# Mutating a minibinder against Mediator subunit 21

The target was Mediator of RNA polymerase II transcription subunit 21 from *Sagittula stellata*.

Target sequence: MGMADDPSPEELRQKQLQGLLEVRQNVEAMIVSLEADLEAVIALANDPDVSEEARDKAFNKLAEIDHNLSQAQALQVQIEDLIAENQAMSSSQQESATSGSD

Starting binder sequence: KKSKKELYKEIEELFLSNISSFLSAVESFEKSADLFFSSIEDDDDGGKKKSRFSELIDRSLRLAEYYEDSFDSFDFKDLLQ

The predicted pose of the binder on its target:
């Protein structure tokens, strides 16, 4: 009686795709936030009214933001690869169903 | 036109919103991945996909932790004194 509740392989693939798309959207939002942080820290580093100590802290923060941004961008690439692979599974299944010759 | 105080308050709110939303999305993906792998029997491609999904989840959680730690170590209030 649980067989009617079992998702098909295509339904599971679609759920995975939706999850990947959600993670991708949130990584993109995080990148936007990191770029805004970077802009704010650069503005502080160039602000003539901040102390030399505050300027030094801003420069140290730039390195941290740059590292976080690089990691987020690498994650974005990994997500895009998984999305492409997920969609290739759909095309392969479709190809198997429609391309029976040559 | 925003003051510096208002600008940095908005950055803090954006950070908190982004980290919460990101962790929720990763958790949702982890659940869908668990469901998928519980439904496949014994498959070499399934093992590779599980490993790559686990790596994605691990990297996502580490990014969230590092991003959160980075924000905690940097206090904009000290810079605005």

All structures and binding outcomes here came from computer predictions of the complex, and none was measured.

## 1. V26L/L56R

The first mutant enlarged binder V26 in helix 1 and put a charge in place of L56 in helix 2. The starting parent had no reliably modelled position on the target, so neither residue had known partners.

With V26L/L56R, affinity for the target was predicted to decrease, and the parent was kept. The mutant could not be placed reliably either, leaving no contacts to explain the result.

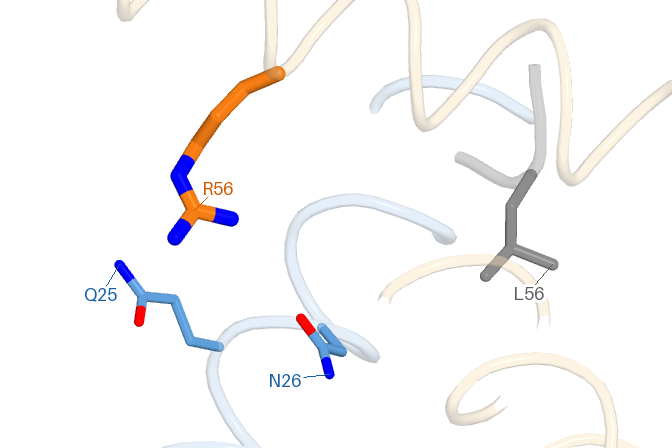
L56R near target Q25 and N26, with the parent overlaid on the mutant's pose; old side chains are gray, new ones orange and target residues blue. Here and below, any dashes link polar atoms that lie close in one sampled model; a bond that most other predictions lack is treated as absent in the text.

## 2. F71L

Binder F71 in helix 2, whose partners were likewise unknown, became a smaller, nonaromatic leucine.

For the F71L mutant, predicted affinity stayed level with the parent's, and the mutation was set aside. L71 made no consistent contact with the target, which suggested that the position contributed little.

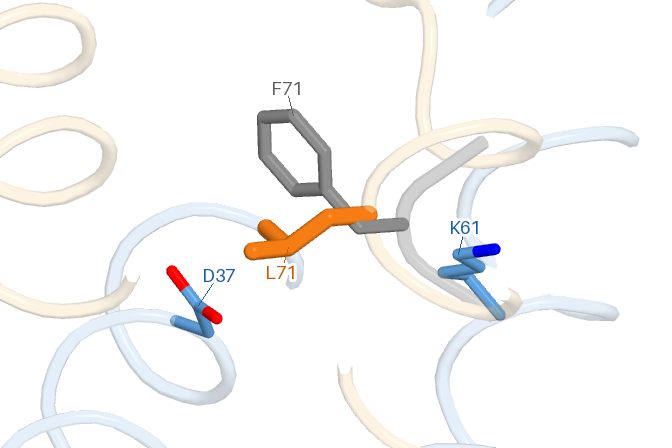
F71L with target D37 and K61.

## 3. F22V/F74V

Two binder phenylalanines, F22 in helix 1 and F74 in helix 3, were shortened to valine. Neither had contacts that could be assigned.

For F22V/F74V, the computed strength of binding shrank, so the parent stayed. The mutant's placement was also uncertain, and the loss could not be traced to either mutation.

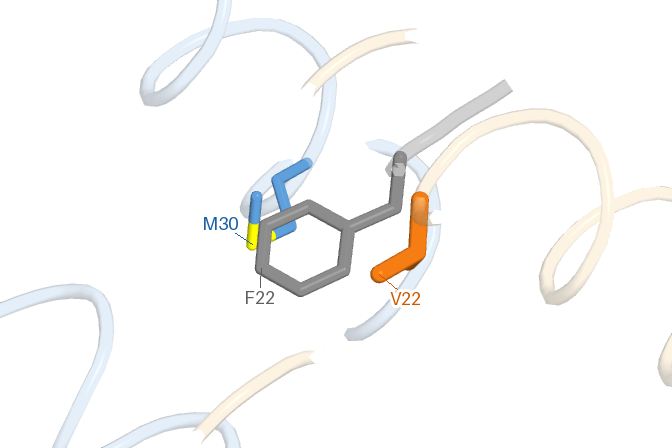
F22V near target M30, with the parent overlaid on the mutant's pose.

## 4. Y66H

Binder Y66, in helix 2 of the still unplaced parent, was replaced by histidine.

The binder bearing Y66H was predicted to engage the target more tightly, and it became the parent. H66 formed a hydrogen bond to target N68. A compact ring able to donate or accept hydrogen bonds may have suited this amide neighbour, although the lack of a dependable earlier structure limited the comparison.

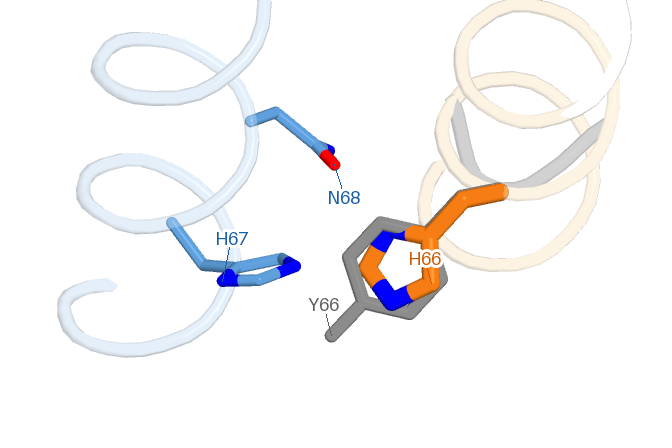
Y66H with target H67 and N68.

## 5. F29L/S60A

Binder F29 in helix 1 lay against target G19, L20 and V23, while S60 in helix 2 only grazed target L75. Both were made smaller.

Under F29L/S60A, modelled affinity went up, and both mutations were carried forward. L29 kept the same partners, and A60 now packed against target L75. Binder F36, R52 and F53 gained contacts with target R13, L82 and L20, respectively, while binder S70 left target E64. Less bulk at 29 and no hydroxyl at 60 may have let the helices settle onto this hydrophobic surface, but their separate effects were not tested.

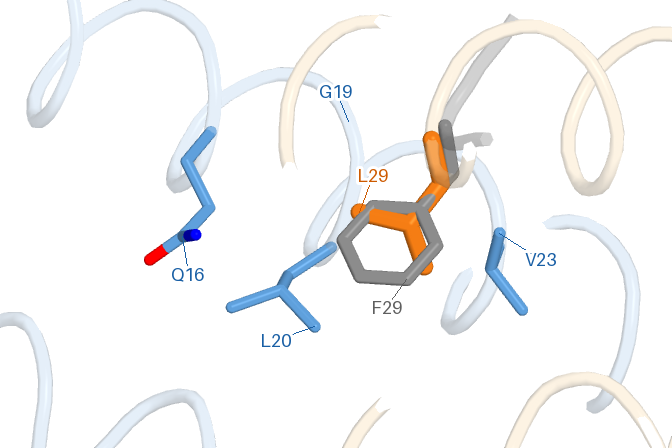
F29L with target Q16, G19, L20 and V23.

## 6. F74I

In the new parent, binder F74 in helix 3 just brushed target K57. It was changed to isoleucine.

It seemed from the prediction that F74I left affinity where it was, and it was not adopted. I74 rested against target K61, apparently trading one minor lysine contact for another. The aromatic ring appeared dispensable.

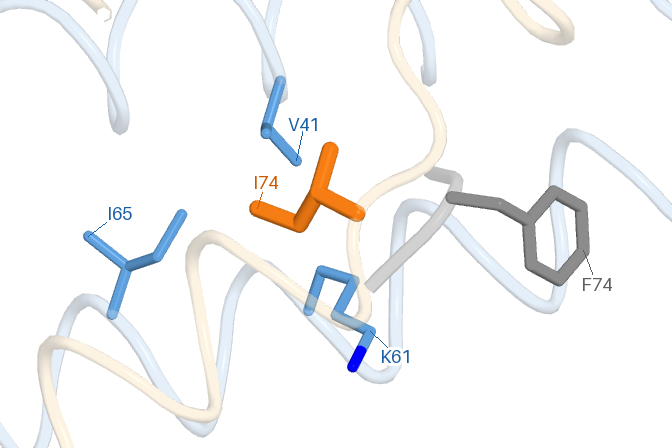
F74I with target V41, K61 and I65, the parent overlaid on the mutant's pose.

## 7. S32D/F36I

Both mutations fell in binder helix 1, where S32 touched target K15 and F36 spanned target L12, R13, Q16 and M89.

With S32D/F36I, affinity was expected to decrease, and the parent was retained. D32 added a salt bridge to target K15, but I36 reached only target L12 and Q16. Binder L29 also lost target L20, and binder L63 lost target N68. An exposed ion pair often gains little because both charges must shed water, so it may have failed to repay the lost packing. Neither mutation was tested alone.

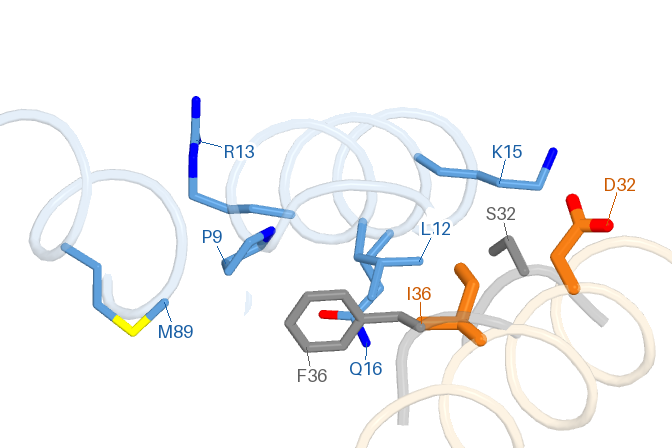
S32D/F36I with target P9, L12, R13, K15, Q16 and M89.

## 8. S39T

Binder S39 in helix 1 made only glancing contact with target L12. Threonine gave it an extra methyl group.

For the S39T mutant, computed affinity relative to the parent stayed level, so serine remained. T39 and binder L35 both packed against target L12, while binder R52 parted from target L82. These small changes may have cancelled.

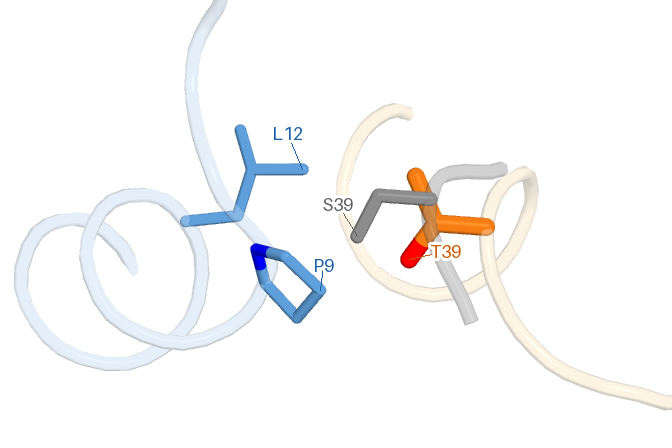
S39T with target P9 and L12.

## 9. H66F/D78K

Binder H66 in helix 2 now only skimmed target N68, and D78 in helix 3 had no lasting partner. The mutations made the first nonpolar and reversed the charge of the second.

For H66F/D78K, the predicted strength of binding shrank, and both were discarded. F66 lightly touched target H67 and N68, K78 grazed target K57, and binder R52 lost target L82. Phenylalanine could not hydrogen-bond through its ring as histidine could, and the two lysines may have repelled each other. Either effect could have contributed.

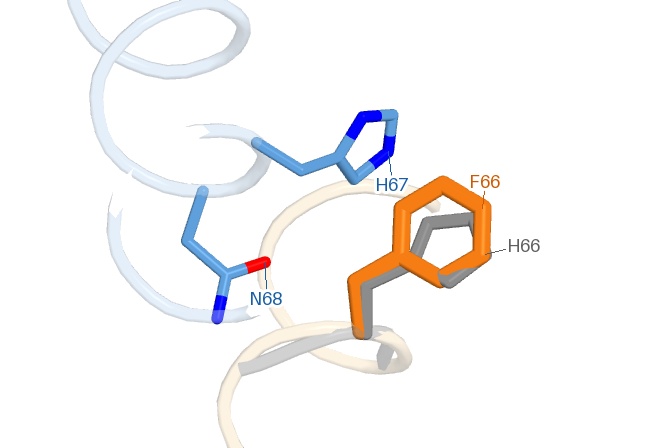
H66F with target H67 and N68.

## 10. R59S

Binder R59 in helix 2, which hydrogen-bonded to target Q78, was cut back to serine.

The binder bearing R59S was modelled to engage the target about as tightly as the parent, which was kept. S59 preserved the bond to target Q78. Binder H66 gained packing and a hydrogen bond at target Q71, whereas binder L63 lost that residue and binder S73 lost its bond to target K61. A small polar group evidently sufficed at 59.

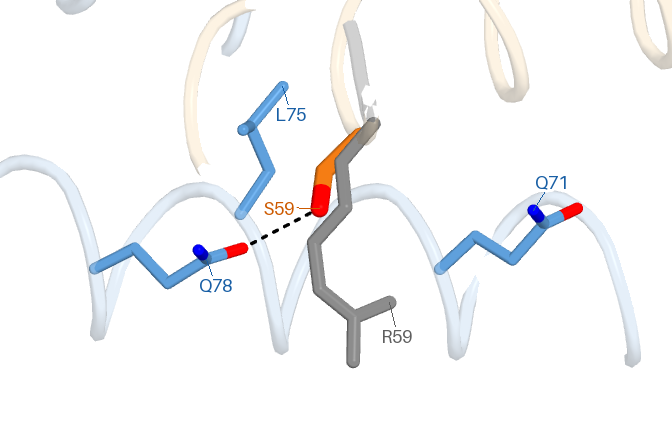
R59S with target Q71, L75 and Q78.

## 11. F22K

Binder F22 in helix 1 packed against target N26, V27, M30 and L75, with a backbone hydrogen bond to target N26. It was changed to lysine.

Under F22K, predicted affinity went down sharply, and the parent stood. The mutant no longer had a credible docked position. Lysine probably could not replace the broad ring, and burying its charge among valine, methionine and leucine would have been costly. The earlier decline with F22V/F74V was also consistent with a need for hydrophobic bulk here.

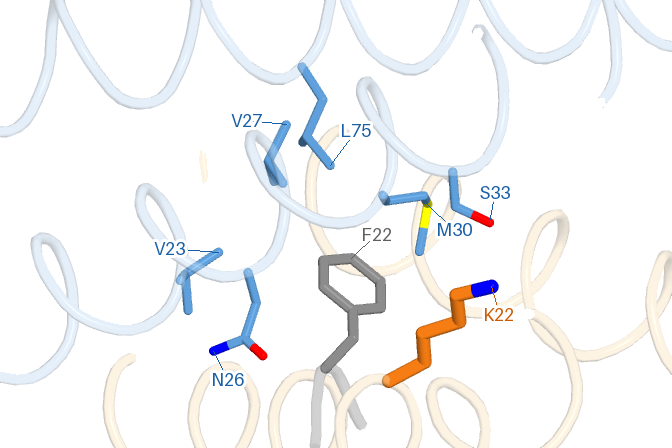
F22K with target V23, N26, V27, M30, S33 and L75, the mutant overlaid on the parent's pose.

## 12. R52K

Binder R52 in helix 2 leaned on target L82 and formed a salt bridge with target E85. Lysine conserved its charge.

The model suggested that R52K left affinity unchanged, and it was not taken up. K52 paired with both target D81 and E85 but no longer packed on target L82. Binder K49 reached target M89, while binder S73 lost its bond to target K61. Either basic residue appeared to suit this acidic patch.

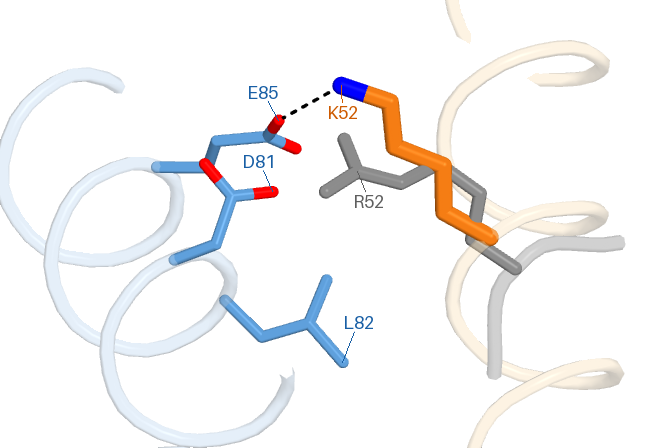
R52K with target D81, L82 and E85.

## 13. I11L/A25S

In binder helix 1, I11 made marginal contact with target D37 and A40, and A25 sat against target E22 and V23.

With I11L/A25S, affinity was predicted to increase, and the mutant became the parent. L11 packed against target A36. S25 retained alanine's partners and added a hydrogen bond to target N26, while binder S21's bond to that residue switched to one involving backbone. Leucine's shape and serine's hydroxyl were both plausible contributors, and the pair could not be separated.

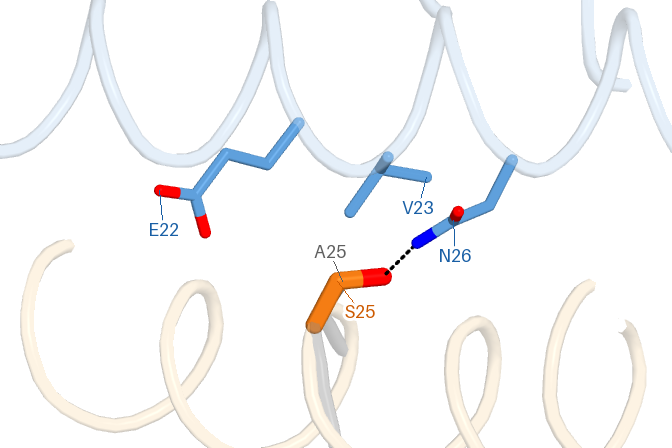
A25S with target E22, V23 and N26.

## 14. F15Y/F36V

Binder F15 in helix 1 lay just within reach of target S33, and F36 still covered target L12, R13, Q16 and M89. The first gained a hydroxyl and the second lost its ring.

For the F15Y/F36V mutant, predicted affinity fell far below the parent's, and the parent was kept. No trustworthy complex emerged. Both mutants with a smaller residue at 36 had fared worse, suggesting that the ring mattered, but each carried a second mutation, and Y15 could have been disruptive too.

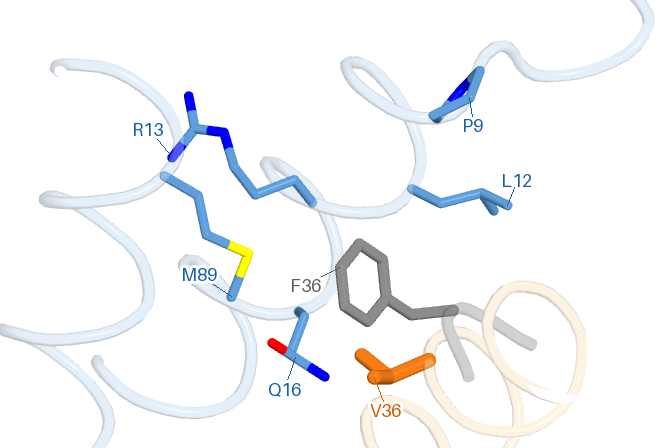
F36V with target P9, L12, R13, Q16 and M89, the mutant overlaid on the parent's pose.

## 15. F74T

In this parent, binder F74 in helix 3 packed against target V41 and K61. It was replaced by a small, polar threonine.

For F74T, the modelled strength of binding grew, and the mutation was carried forward. T74 had no persistent target contact, but binder F76 now packed against target D37 and K61, and binder L14 against target S33. Salt bridges from binder K4 to target D47 and binder D78 to target K57 disappeared, as did a hydrogen bond from binder Y67 to target D37.

Vacating the surface may have made room for F76. Isoleucine, neutral in an earlier parent, had stayed in contact with the target, and valine had been tested only alongside F22V.

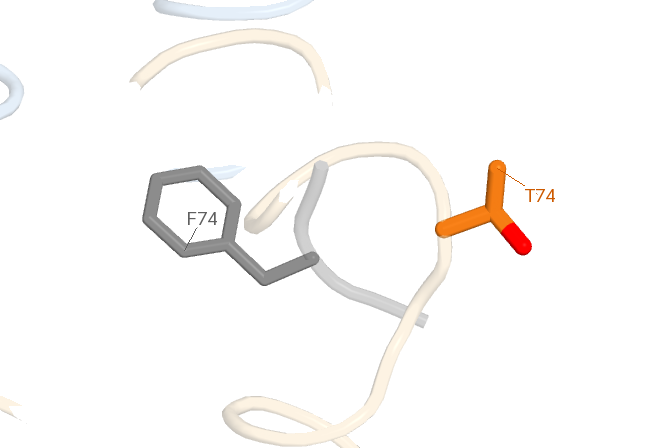
F74T, with the parent overlaid on the mutant's pose and no target residue close enough to draw.

## 16. G46A

Binder G46 in helix 2 had no stable contact with the target. It was changed to alanine.

The binder bearing G46A was predicted to engage the target more tightly, and it replaced the parent. A46 stayed clear of the target, yet binder L35, F37 and S39 gained packing against target L12, Q16 and P9, respectively, while binder L79 lost target K61. Alanine favors helices more than glycine does, so it may have steadied helix 2 and the neighbouring end of helix 1.

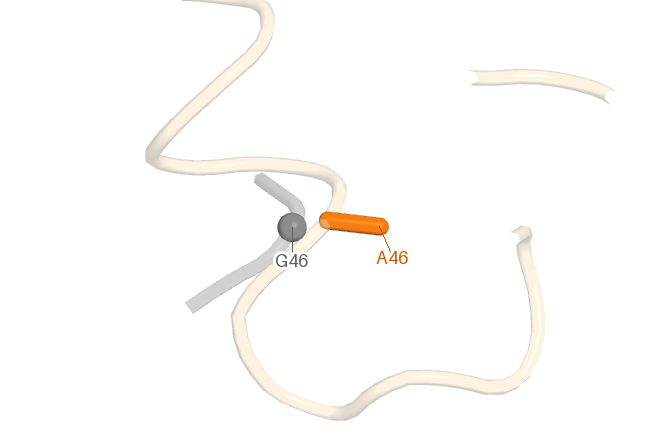
G46A, with no target residue close enough to draw.

## The resulting design

The best design was the G46A mutant, which carried I11L/A25S/F29L/G46A/S60A/Y66H/F74T. Its predicted binding far exceeded that of the start, and its interface was modelled with confidence.

Final binder sequence: KKSKKELYKELEELFLSNISSFLSSVESLEKSADLFFSSIEDDDDAGKKKSRFSELIDRALRLAEHYEDSFDSTDFKDLLQ

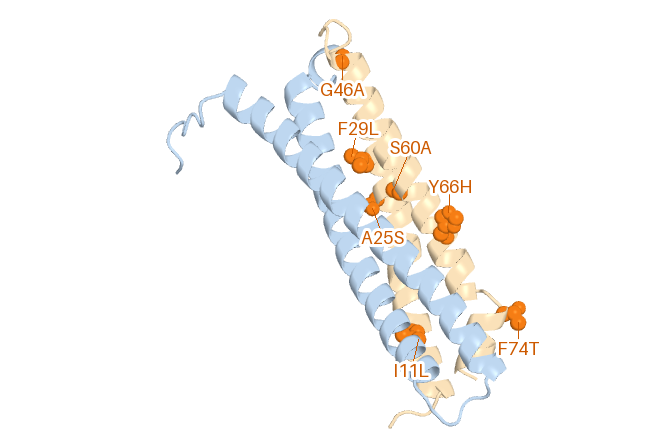
The whole final complex, with the target pale blue, the binder pale orange and side chains that differ from the start as orange spheres.

## What the predictions favored

The predictions favored hydrophobic coverage of the target's helices, centred on target L20, V23, V27, M30, L75, I79 and L82. Binder F22 had the clearest support from mutation, and it was joined by L29, F53, L56, a small A60, L63 and Y67. At one end, binder F36 covered target L12, R13, Q16 and M89. At the other, binder F76, L79 and L80 lay over the region of target V41, L44 and A58.

Polar groups suited the margins: serine at binder 25 for target N26, histidine at 66 near target N68, arginine or serine at 59 for target Q78, and either basic residue at 52 for target E85. Away from direct contact, the models preferred threonine at binder 74 and alanine at 46.

The main thing to avoid was lysine at binder 22. Double mutants also cautioned, less conclusively, against shrinking 22 or 36, placing arginine at 56, or combining phenylalanine at 66 with lysine at 78. Neither mutant that added a salt bridge at the mutated position improved predicted binding.